# Antibody mutants against Q2FT37

Target, UniProt Q2FT37: MGHHLKRVVSPKSWGIPRKTDKFVTKTSPGPHNKNALPIVVWARDQMGIVRNMKEAKHVLREREIIVNGRPVRHPDMGIGIFDIVSIPKSGKHYRILRDKKGRHVTIPIDEDAASSRLVKITNKTIVKGGRIQLNLRDGSNVLTDKQYKSGDSIVLSLKEGQKNEIIDHFPFQPGNMAMIIGGKHSGVVGRIIEHIPVPGSLPNRVILKDESSGESFETIDEYVVMVGRESPAIDRWGIEE

Starting Fv, with heavy chain (HC) and light chain (LC) each numbered sequentially: VH: QVQLVQSGAEVKKPGASVKVSCKASGYTFTHDHMHWVRQAPGQGLEWVGAIYPNSGGTFYAQKFRGRVTMTRDTSISTAYMELSRLRSDDTAVYYCAREYDFWRGYSDYWGRGTLVTVSS VL: QAVLTQPPSVSGAPGQRVTISCTGSSSNIGAGYDVHWYQQLPGTAPKLLIYGNSNRPSGVPDRFSGSKSGTSASLAITGLQAEDEADYYCQSYDSSLSAYVFGGGTQLTVL

Predicted starting complex, target first:
């Protein structure tokens, strides 16, 4: 039993032809769940920087790809939206975003932008000693003594000596800027107008204004990631084409 | 095999803009970064920036930010560099160069260069 | 002007050995970024000569060699030949500038 899934059932967010091969690499358990893009799919199929799995394993063995400040060791390790992918020997850095069709896109960024990562808080738990563990959308966690709310975004440092320090915070509230990461409005950056709680098991709704068009639209809170206050700290750059 | 064919020489006045093209063939255009490097007469090489043709994302040297725009047309495998508000010290040969090795960031094929002359 | 410092010129007689230095800083070569070397013959585009500090592309004679130590790199040419008369540039990446950077260039004269 290998680490593969049938290509025809691969997530659309990977942006690969579904009917050209029988199987593709299955993402291992870890950050970003089922929508995670395996690093080998990114390198071979999206970027074209390795030809095959053997070459992919070689570059990973040499620790040539750094994701969120850590070397990737396994070709089935998943990457996803807002991840920072770095190639240290050539000074290249990228942020993973999504386009309007929900496909992962790779956006070049400079050294300063690559020194931190943005992540949504999904929930929090009280751990030993009464400290607060923030559980993050990408499956990672951080400890804090400060009060943050589910739905907020935090910015974590990737700098040596400051790794995982919270250096900024974008509250989920009306007036703040958000990026939509799923549904038909994927990739849109808008301003929160209203959060509409929905009783029961149905998703809560969020009304936003698309700053570029001026039109309002609705999505579910699962798809909303805070990216700024008065202005976005991350915008939708190069997502089309 | 690999070829980078650049547009012809240009003569411009200060304050104008110039757009240099670089048509690529012999490799997968969308997968290799394309660099732009200039060389003023009698001077050394100066990196202007690069474009990743797959996404259209760009890297610009700080000196040129706000004046340079790099684009591409993937349907004709062509990269473009546009430099605006030209000054006399922008007079240079402008090269496009294909990044051969993504992992180490060096270029193996260079266009022949496009001379841009800025004079009043 | 140039981020990486090279001597403006060097010279040597046929058959001799010459070296060209490339001096950087803690934000480029000293941070562990590779050094690449290009040869530019008069009136032509640059040509890759050495990559990844010391590797030669196919077709480059083994009398060309490169090395890196600390914040500096060096290109050595042994068995100097008349056709080696050219300009030589080192290149690296600088993290403080978020940019690829070149040396100022070295004009090699063969006596």
């Amino acid at each position: 039993m290998g680490h593969h899934l049938k290509r025809v059932v691969s997530p659309k967010s990977w942006g690969i032809p579904r009917k050209t091969d029988k199987f593709v690499t299955k993402t291992s358990p870890g950050p970003h769940n089922k929508n995670a893009l395996p690093i080998v799919v990114w390198a071979r199929d999206q970027m074209g920087i390795v030809r095959n799995m053997k070459e992919a394993k070689h570059v990973l063995r040499e620790r040539e790809i750094i994701v969120n400040g850590r070397p990737v060791r396994h070709p089935d390790m998943g990457i996803g939206i807002f991840d920072i992918v770095s190639i240290p020997k050539s000074g290249k850095h990228y942020r993973i975003l999504r386009d309007k069709k929900g496909r992962h896109v790779t956006i070049p960024i400079d050294e300063d932008a690559a020194s931190s990562r943005l992540v949504k808080i999904t929930n929090k738990t009280i751990v030993k000693g009464g400290r607060i563990q923030l559980n993050l959308r990408d499956g990672s966690n951080v400890l804090t003594d400060k009060q943050y709310k589910s739905g907020d975004s935090i910015v974590l440092s990737l700098k040596e000596g400051q790794k995982n320090e919270i250096i900024d915070h974008f509250p989920f509230q009306p007036g703040n800027m958000a990026m939509i990461i799923g549904g038909k409005h994927s990739g849109v950056v808008g301003r929160i107008i209203e959060h509409i709680p929905v009783p029961g098991s149905l998703p809560n709704r969020v009304i936003l204004k698309d700053e570029s068009s001026g039109e309002s639209f609705e999505t579910i809170d699962e798809y909303v990631v805070m990216v700024g206050r008065e202005s976005p700290a991350i915008d939708r750059w190069g997502i089309e084409e | 095999q690999v070829q980078l064919v650049q547009s012809g020489a240009e003569v411009k006045k200060p304050g104008a803009s110039v757009k240099v093209s670089c048509k690529a063939s012999g490799y997968t255009f969308t997968h290799d970064h394309m660099h732009w490097v200039r060389q003023a007469p009698g001077q050394g090489l100066e990196w202007v920036g690069a474009i990743y043709p797959n996404s259209g994302g760009t890297f610009y040297a700080q000196k040129f930010r706000g004046r340079v725009t790099m684009t591409r047309d993937t349907s004709i495998s062509t990269a473009y560099m546009e430099l605006s508000r030209l000054r006399s010290d922008d007079t240079a040969v402008y090269y496009c160069a294909r990044e051969y090795d993504f992992w180490r960031g060096y270029s193996d094929y260079w266009g022949r260069g496009t001379l841009v002359t800025v004079s009043s | 002007q140039a981020v990486l410092t090279q001597p403006p010129s060097v010279s040597g007689a046929p058959g001799q050995r010459v070296t060209i230095s490339c001096t950087g800083s803690s934000s480029n070569i000293g941070a562990g970024y590779d050094v690449h070397w290009y040869q530019q013959l008069p009136g032509t585009a640059p040509k890759l000569l050495i990559y990844g500090n010391s590797n030669r592309p196919s077709g480059v004679p083994d009398r060309f060699s490169g090395s890196k130590s600390g914040t500096s790199a060096s290109l050595a040419i042994t068995g100097l030949q008349a056709e080696d008369e050219a300009d030589y540039y080192c290149q690296s990446y600088d993290s403080s500038l978020s940019a690829y950077v070149f040396g100022g260039g070295t004009q090699l004269t063969v006596l």

All structures and binding effects here are computed, not measured, and may be mistaken.

## LC S95->E

Problem: Does LC S95->E preserve the starting design's binding?

Solution: No, predicted binding falls sharply. In CDR-L3, S95 rests against target E111. The mutant cannot be placed reliably on the target, but repulsion between two neighboring glutamates is a plausible cause. The start remains the working design.

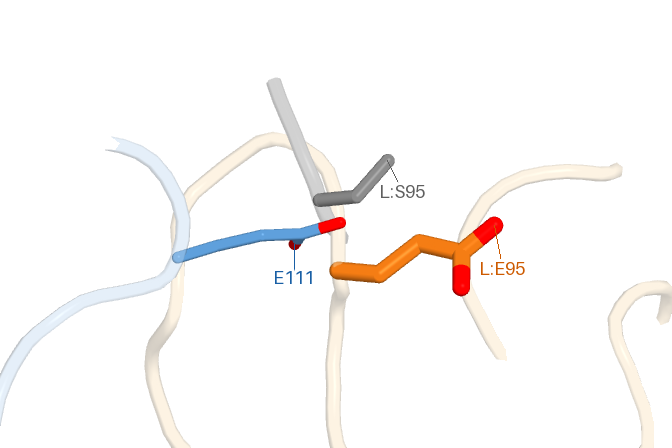
LC S95->E beside target E111, with the old side chain gray, the new one orange and target residues blue. These views use one predicted model apiece and draw its polar contacts as dashes; only those that persist from model to model count as bonds in the text.

## HC Y52->V

Problem: True or false: HC Y52->V binds less tightly than the working design.

Solution: True, it is predicted to bind far less tightly. The CDR-H2 tyrosine lies against target M47 and P108, and with valine no dependable binding mode emerges. A short, branched side chain may be unable to reach that surface. Y52 stays.

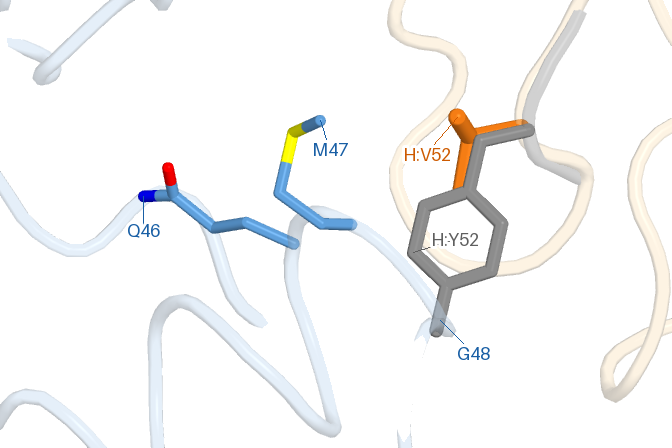
HC Y52->V near target Q46, M47 and G48, with the old binder overlaid on the new pose.

## HC R104->A

Problem: How would you describe the impact of HC R104->A?

Solution: Negative, the prediction suggests. This CDR-H3 arginine sits near target K89, so removing its positive charge might look helpful. Yet alanine makes no lasting contact, and the antibody binds in a different orientation. The contacts leave the loss unexplained, and R104 stays.

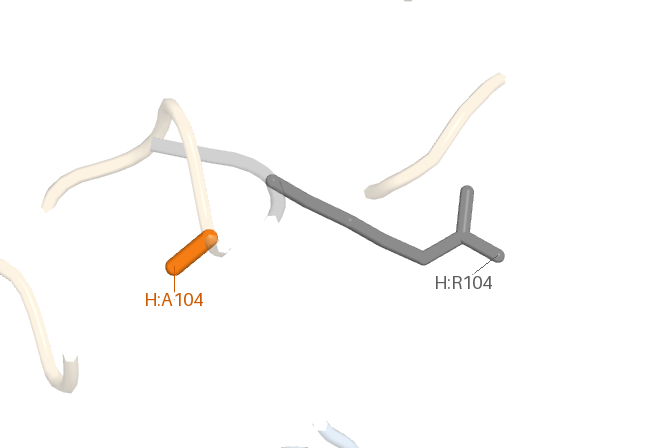
HC R104->A, with the old binder overlaid on the new pose and no target residue near enough to draw.

## HC H33->Y

Problem: Verdict on HC H33->Y?

Solution: Highly beneficial, as modelled. In CDR-H1, histidine touches target K92 and Y94 and hydrogen-bonds to the latter. Tyrosine keeps the K92 contact and that bond while the antibody shifts. HC Y52 gains a hydrogen bond to the target M47 backbone, and HC F59 meets target K92 and Y94, although HC S55 and W103 each lose a bond to the target backbone. The larger ring may help by reseating its neighbors. This mutant becomes the working design.

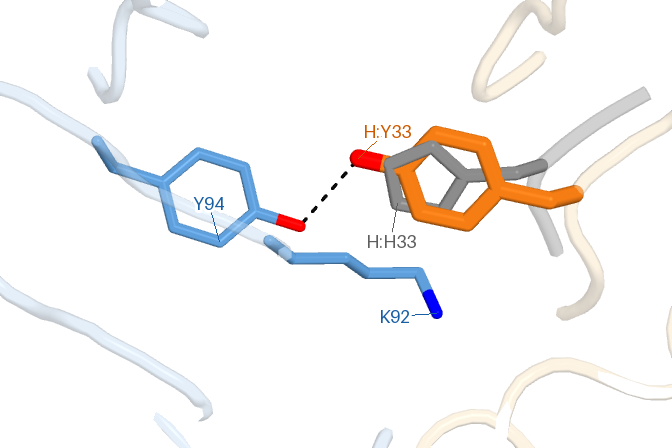
HC H33->Y with target K92 and Y94.

## HC F102->W

Problem: Is binding preserved with HC F102->W?

Solution: No, computed binding is much weaker. In the starting complex, this CDR-H3 phenylalanine nestles among target M47, I49, I87, K92 and Y94, with backbone hydrogen bonds to S90 and K92. Tryptophan yields no trustworthy placement, suggesting that this largely hydrophobic pocket has little spare room. F102 stays.

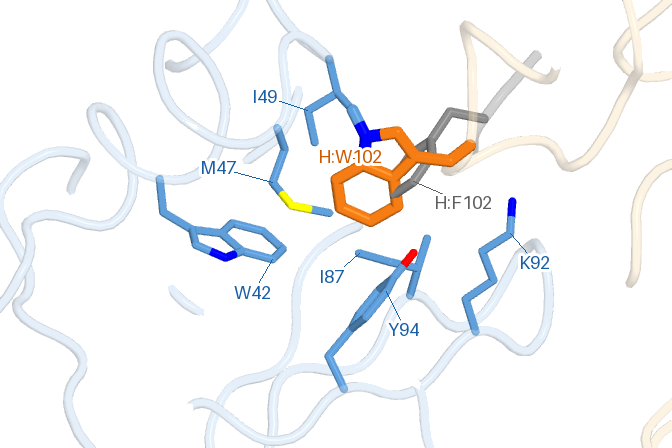
HC F102->W amid target W42, M47, I49, I87, K92 and Y94.

## HC F59->G

Problem: True or false: HC F59->G loosens the working design's grip.

Solution: True, and the predicted loss is large. F59 in CDR-H2 covers target K92, Y94 and P108, whereas the mutant's position on the target is uncertain. Glycine removes the ring's packing surface and may also make the backbone too flexible. The mutation is dropped.

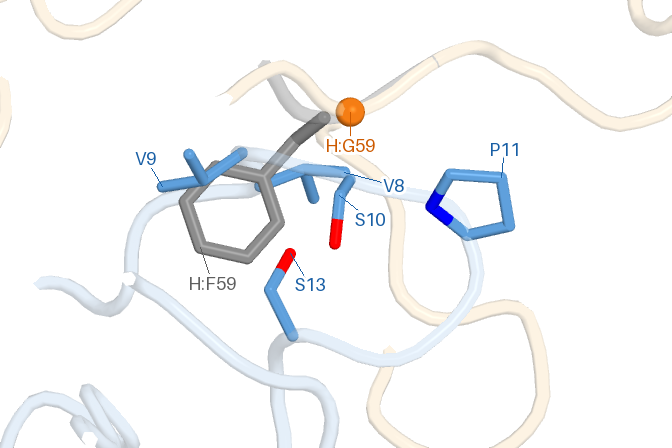
HC F59->G near target V8, V9, S10, P11 and S13, with the old binder overlaid on the new pose.

## HC D32->Y

Problem: What impact does HC D32->Y have on binding?

Solution: A positive one, according to the prediction. Neither residue at this CDR-H1 position touches the target consistently, so direct contacts do not explain the gain. Tyrosine might support the loop, or shedding a negative charge might help. Y32 joins Y33 in the working design.

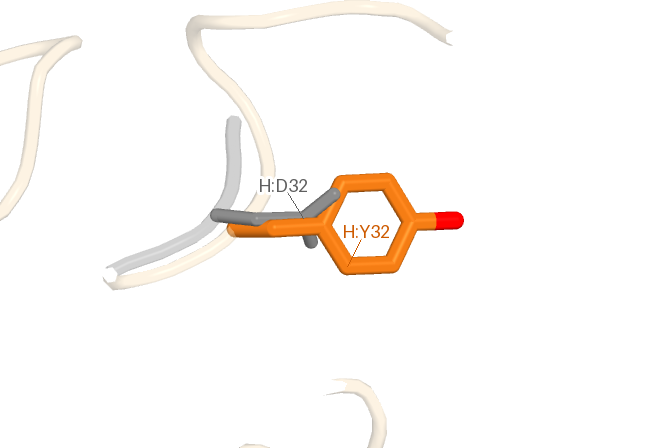
HC D32->Y, with no target residue close enough to show.

## HC Y52->D/W103->F

Problem: Verdict on HC Y52->D/W103->F?

Solution: Strongly detrimental to predicted binding. In CDR-H2, aspartate loses tyrosine's packing and hydrogen bond with target M47. In CDR-H3, phenylalanine retains tryptophan's contacts with target I49, V59, E64, I65, I87 and S90, and adds M1 and V50. Elsewhere, CDR-H1 picks up the target's N-terminus while HC F59 and LC Y93 lose packing. Aspartate seems the likelier culprit, but neither mutation is tested alone. Both are dropped.

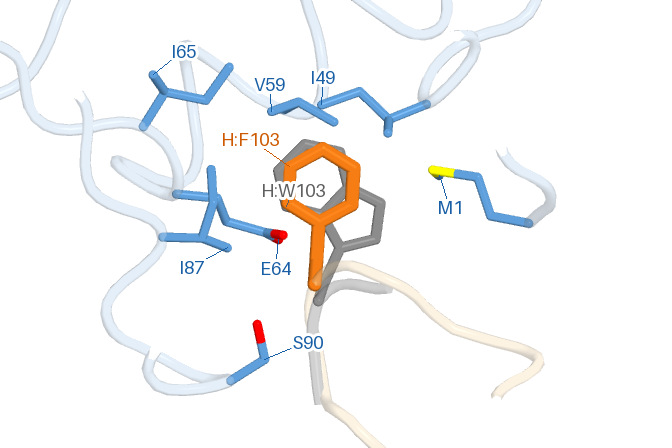
HC W103->F with target M1, I49, V59, E64, I65, I87 and S90.

## LC Y93->S

Problem: Does binding hold up with LC Y93->S?

Solution: No, it is expected to weaken. The CDR-L3 tyrosine lies against target G91 and E111, hydrogen-bonding to the G91 backbone and to E111. Serine holds none of these contacts, and the antibody sits differently. Its hydroxyl probably falls short without the ring to carry it outward. Y93 stays.

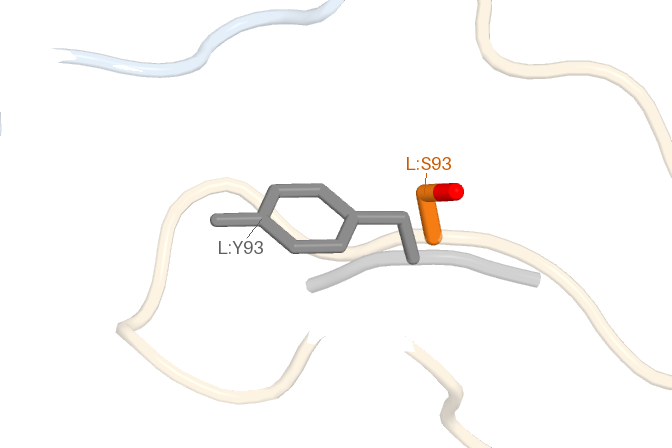
LC Y93->S, with the old binder overlaid on the new pose and no target residue within drawing range.

## HC T58->M/R104->K

Problem: True or false: HC T58->M/R104->K binds less tightly than the working design.

Solution: True, by a wide computed margin. Position 58 in CDR-H2 only grazes target P108 with either residue. In the working design, R104 leans on target K89 and forms a salt bridge with E64; lysine loses both interactions but stays near the like charge. Despite some new packing elsewhere, HC F59 leaves target K92 and Y94, and LC Y93 loses its bond to target G91. Either mutation could be responsible, and neither is kept.

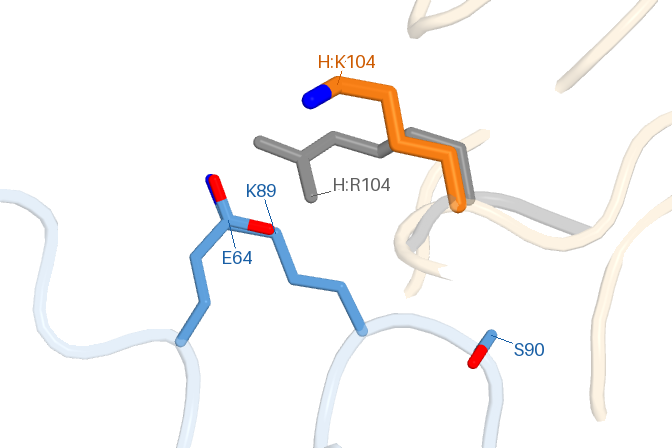
HC R104->K with target E64, K89 and S90.

## HC A50->W/Y52->N

Problem: How would you describe the impact of HC A50->W/Y52->N?

Solution: Slightly positive, the prediction suggests. Both sit in CDR-H2. Where alanine has no stable contact, tryptophan reaches target K92, Y94 and P108, taking over the first two from HC F59. Asparagine gives up tyrosine's packing against target M47 but keeps the bond to its backbone, which a valine side chain could not make. HC H31 and N54 also gain hydrogen bonds to target R51 and the D45 backbone, respectively. The credit cannot be divided, and both mutations enter the working design.

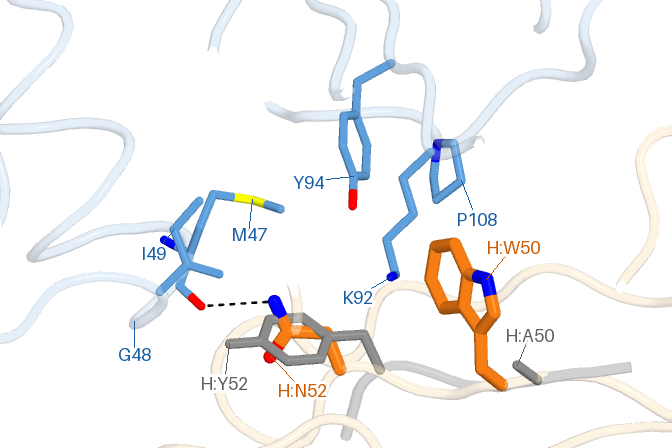
HC A50->W/Y52->N with target M47, G48, I49, K92, Y94 and P108.

## HC W103->H

Problem: Verdict on HC W103->H?

Solution: Neutral, as computed. This CDR-H3 tryptophan spans target I49, V59, E64, I65 and I87 and shares a backbone hydrogen bond with S90. Histidine engages only target E64, adding a hydrogen bond there while HC R104 loses its salt bridge. New contacts from HC Y33 to target I49 and HC F102 to target V59 may compensate. W103 stays.

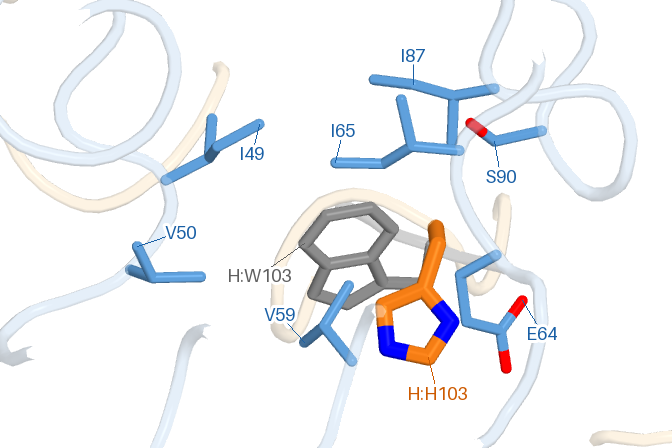
HC W103->H with target I49, V50, V59, E64, I65, I87 and S90.

## HC R104->Y

Problem: Is binding preserved with HC R104->Y?

Solution: Yes, predicted binding is essentially unchanged. Tyrosine forfeits the CDR-H3 salt bridge to target E64, but still rests against target K89 and replaces charge repulsion with a hydrogen bond. These effects plausibly cancel. The working design keeps R104.

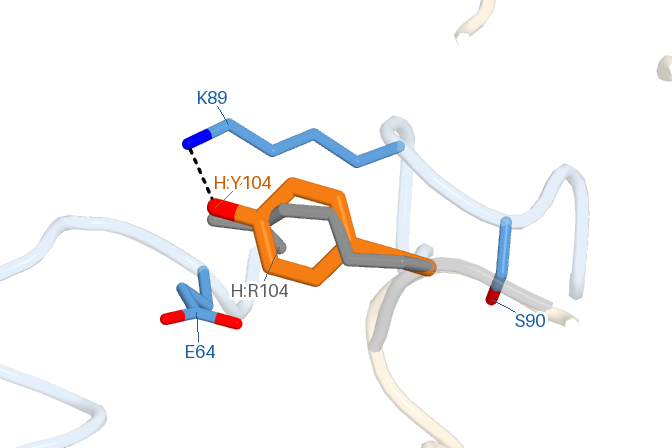
HC R104->Y with target E64, K89 and S90.

## HC W103->I

Problem: True or false: HC W103->I binds less tightly than the working design.

Solution: False; modelled binding is roughly equal. Isoleucine loses target I49, I65 and I87, but keeps V59, E64 and the backbone bond to S90, and adds K89. HC Y33 again picks up target I49, perhaps offsetting the smaller CDR-H3 side chain. The mutation is not carried forward.

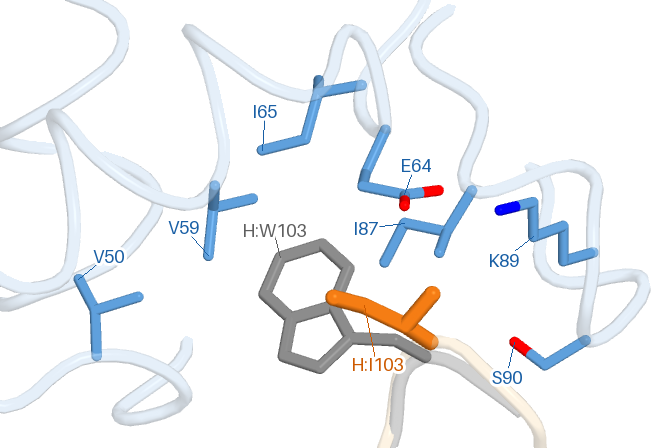
HC W103->I with target V50, V59, E64, I65, I87, K89 and S90.

## HC D32->Y/H33->Y/A50->W/Y52->N

The best design overall carries these four mutations and is predicted to bind far better than the start.

Its sequence: VH: QVQLVQSGAEVKKPGASVKVSCKASGYTFTHYYMHWVRQAPGQGLEWVGWINPNSGGTFYAQKFRGRVTMTRDTSISTAYMELSRLRSDDTAVYYCAREYDFWRGYSDYWGRGTLVTVSS VL: QAVLTQPPSVSGAPGQRVTISCTGSSSNIGAGYDVHWYQQLPGTAPKLLIYGNSNRPSGVPDRFSGSKSGTSASLAITGLQAEDEADYYCQSYDSSLSAYVFGGGTQLTVL

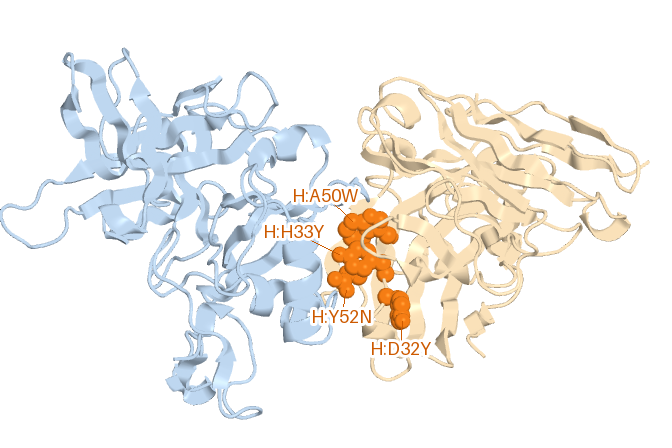
The whole final complex, with the target pale blue, the binder pale orange and side chains that differ from the start as orange spheres.

What does this target want from a binder? The predictions favor aromatic side chains around target K92, Y94 and P108, supplied by HC Y33, W50 and F59, with HC E99 forming a salt bridge to that lysine. They favor phenylalanine at HC 102, against target I49 and I87, and a long hydrogen-bonding side chain, LC Y93, at target G91 and E111. HC 52 appears to suit a donor to the target M47 backbone: tyrosine, or asparagine when paired with HC W50. Tyrosine is preferred to aspartate at HC 32, apparently indirectly.

There is more latitude at HC 103, where histidine or isoleucine roughly matches tryptophan, and at HC 104, where tyrosine roughly matches arginine. The predictions argue against enlarging HC F102, cutting HC F59, HC R104 or LC Y93 down to a tiny residue, putting valine at HC 52, or placing glutamate at LC 95 beside target E111.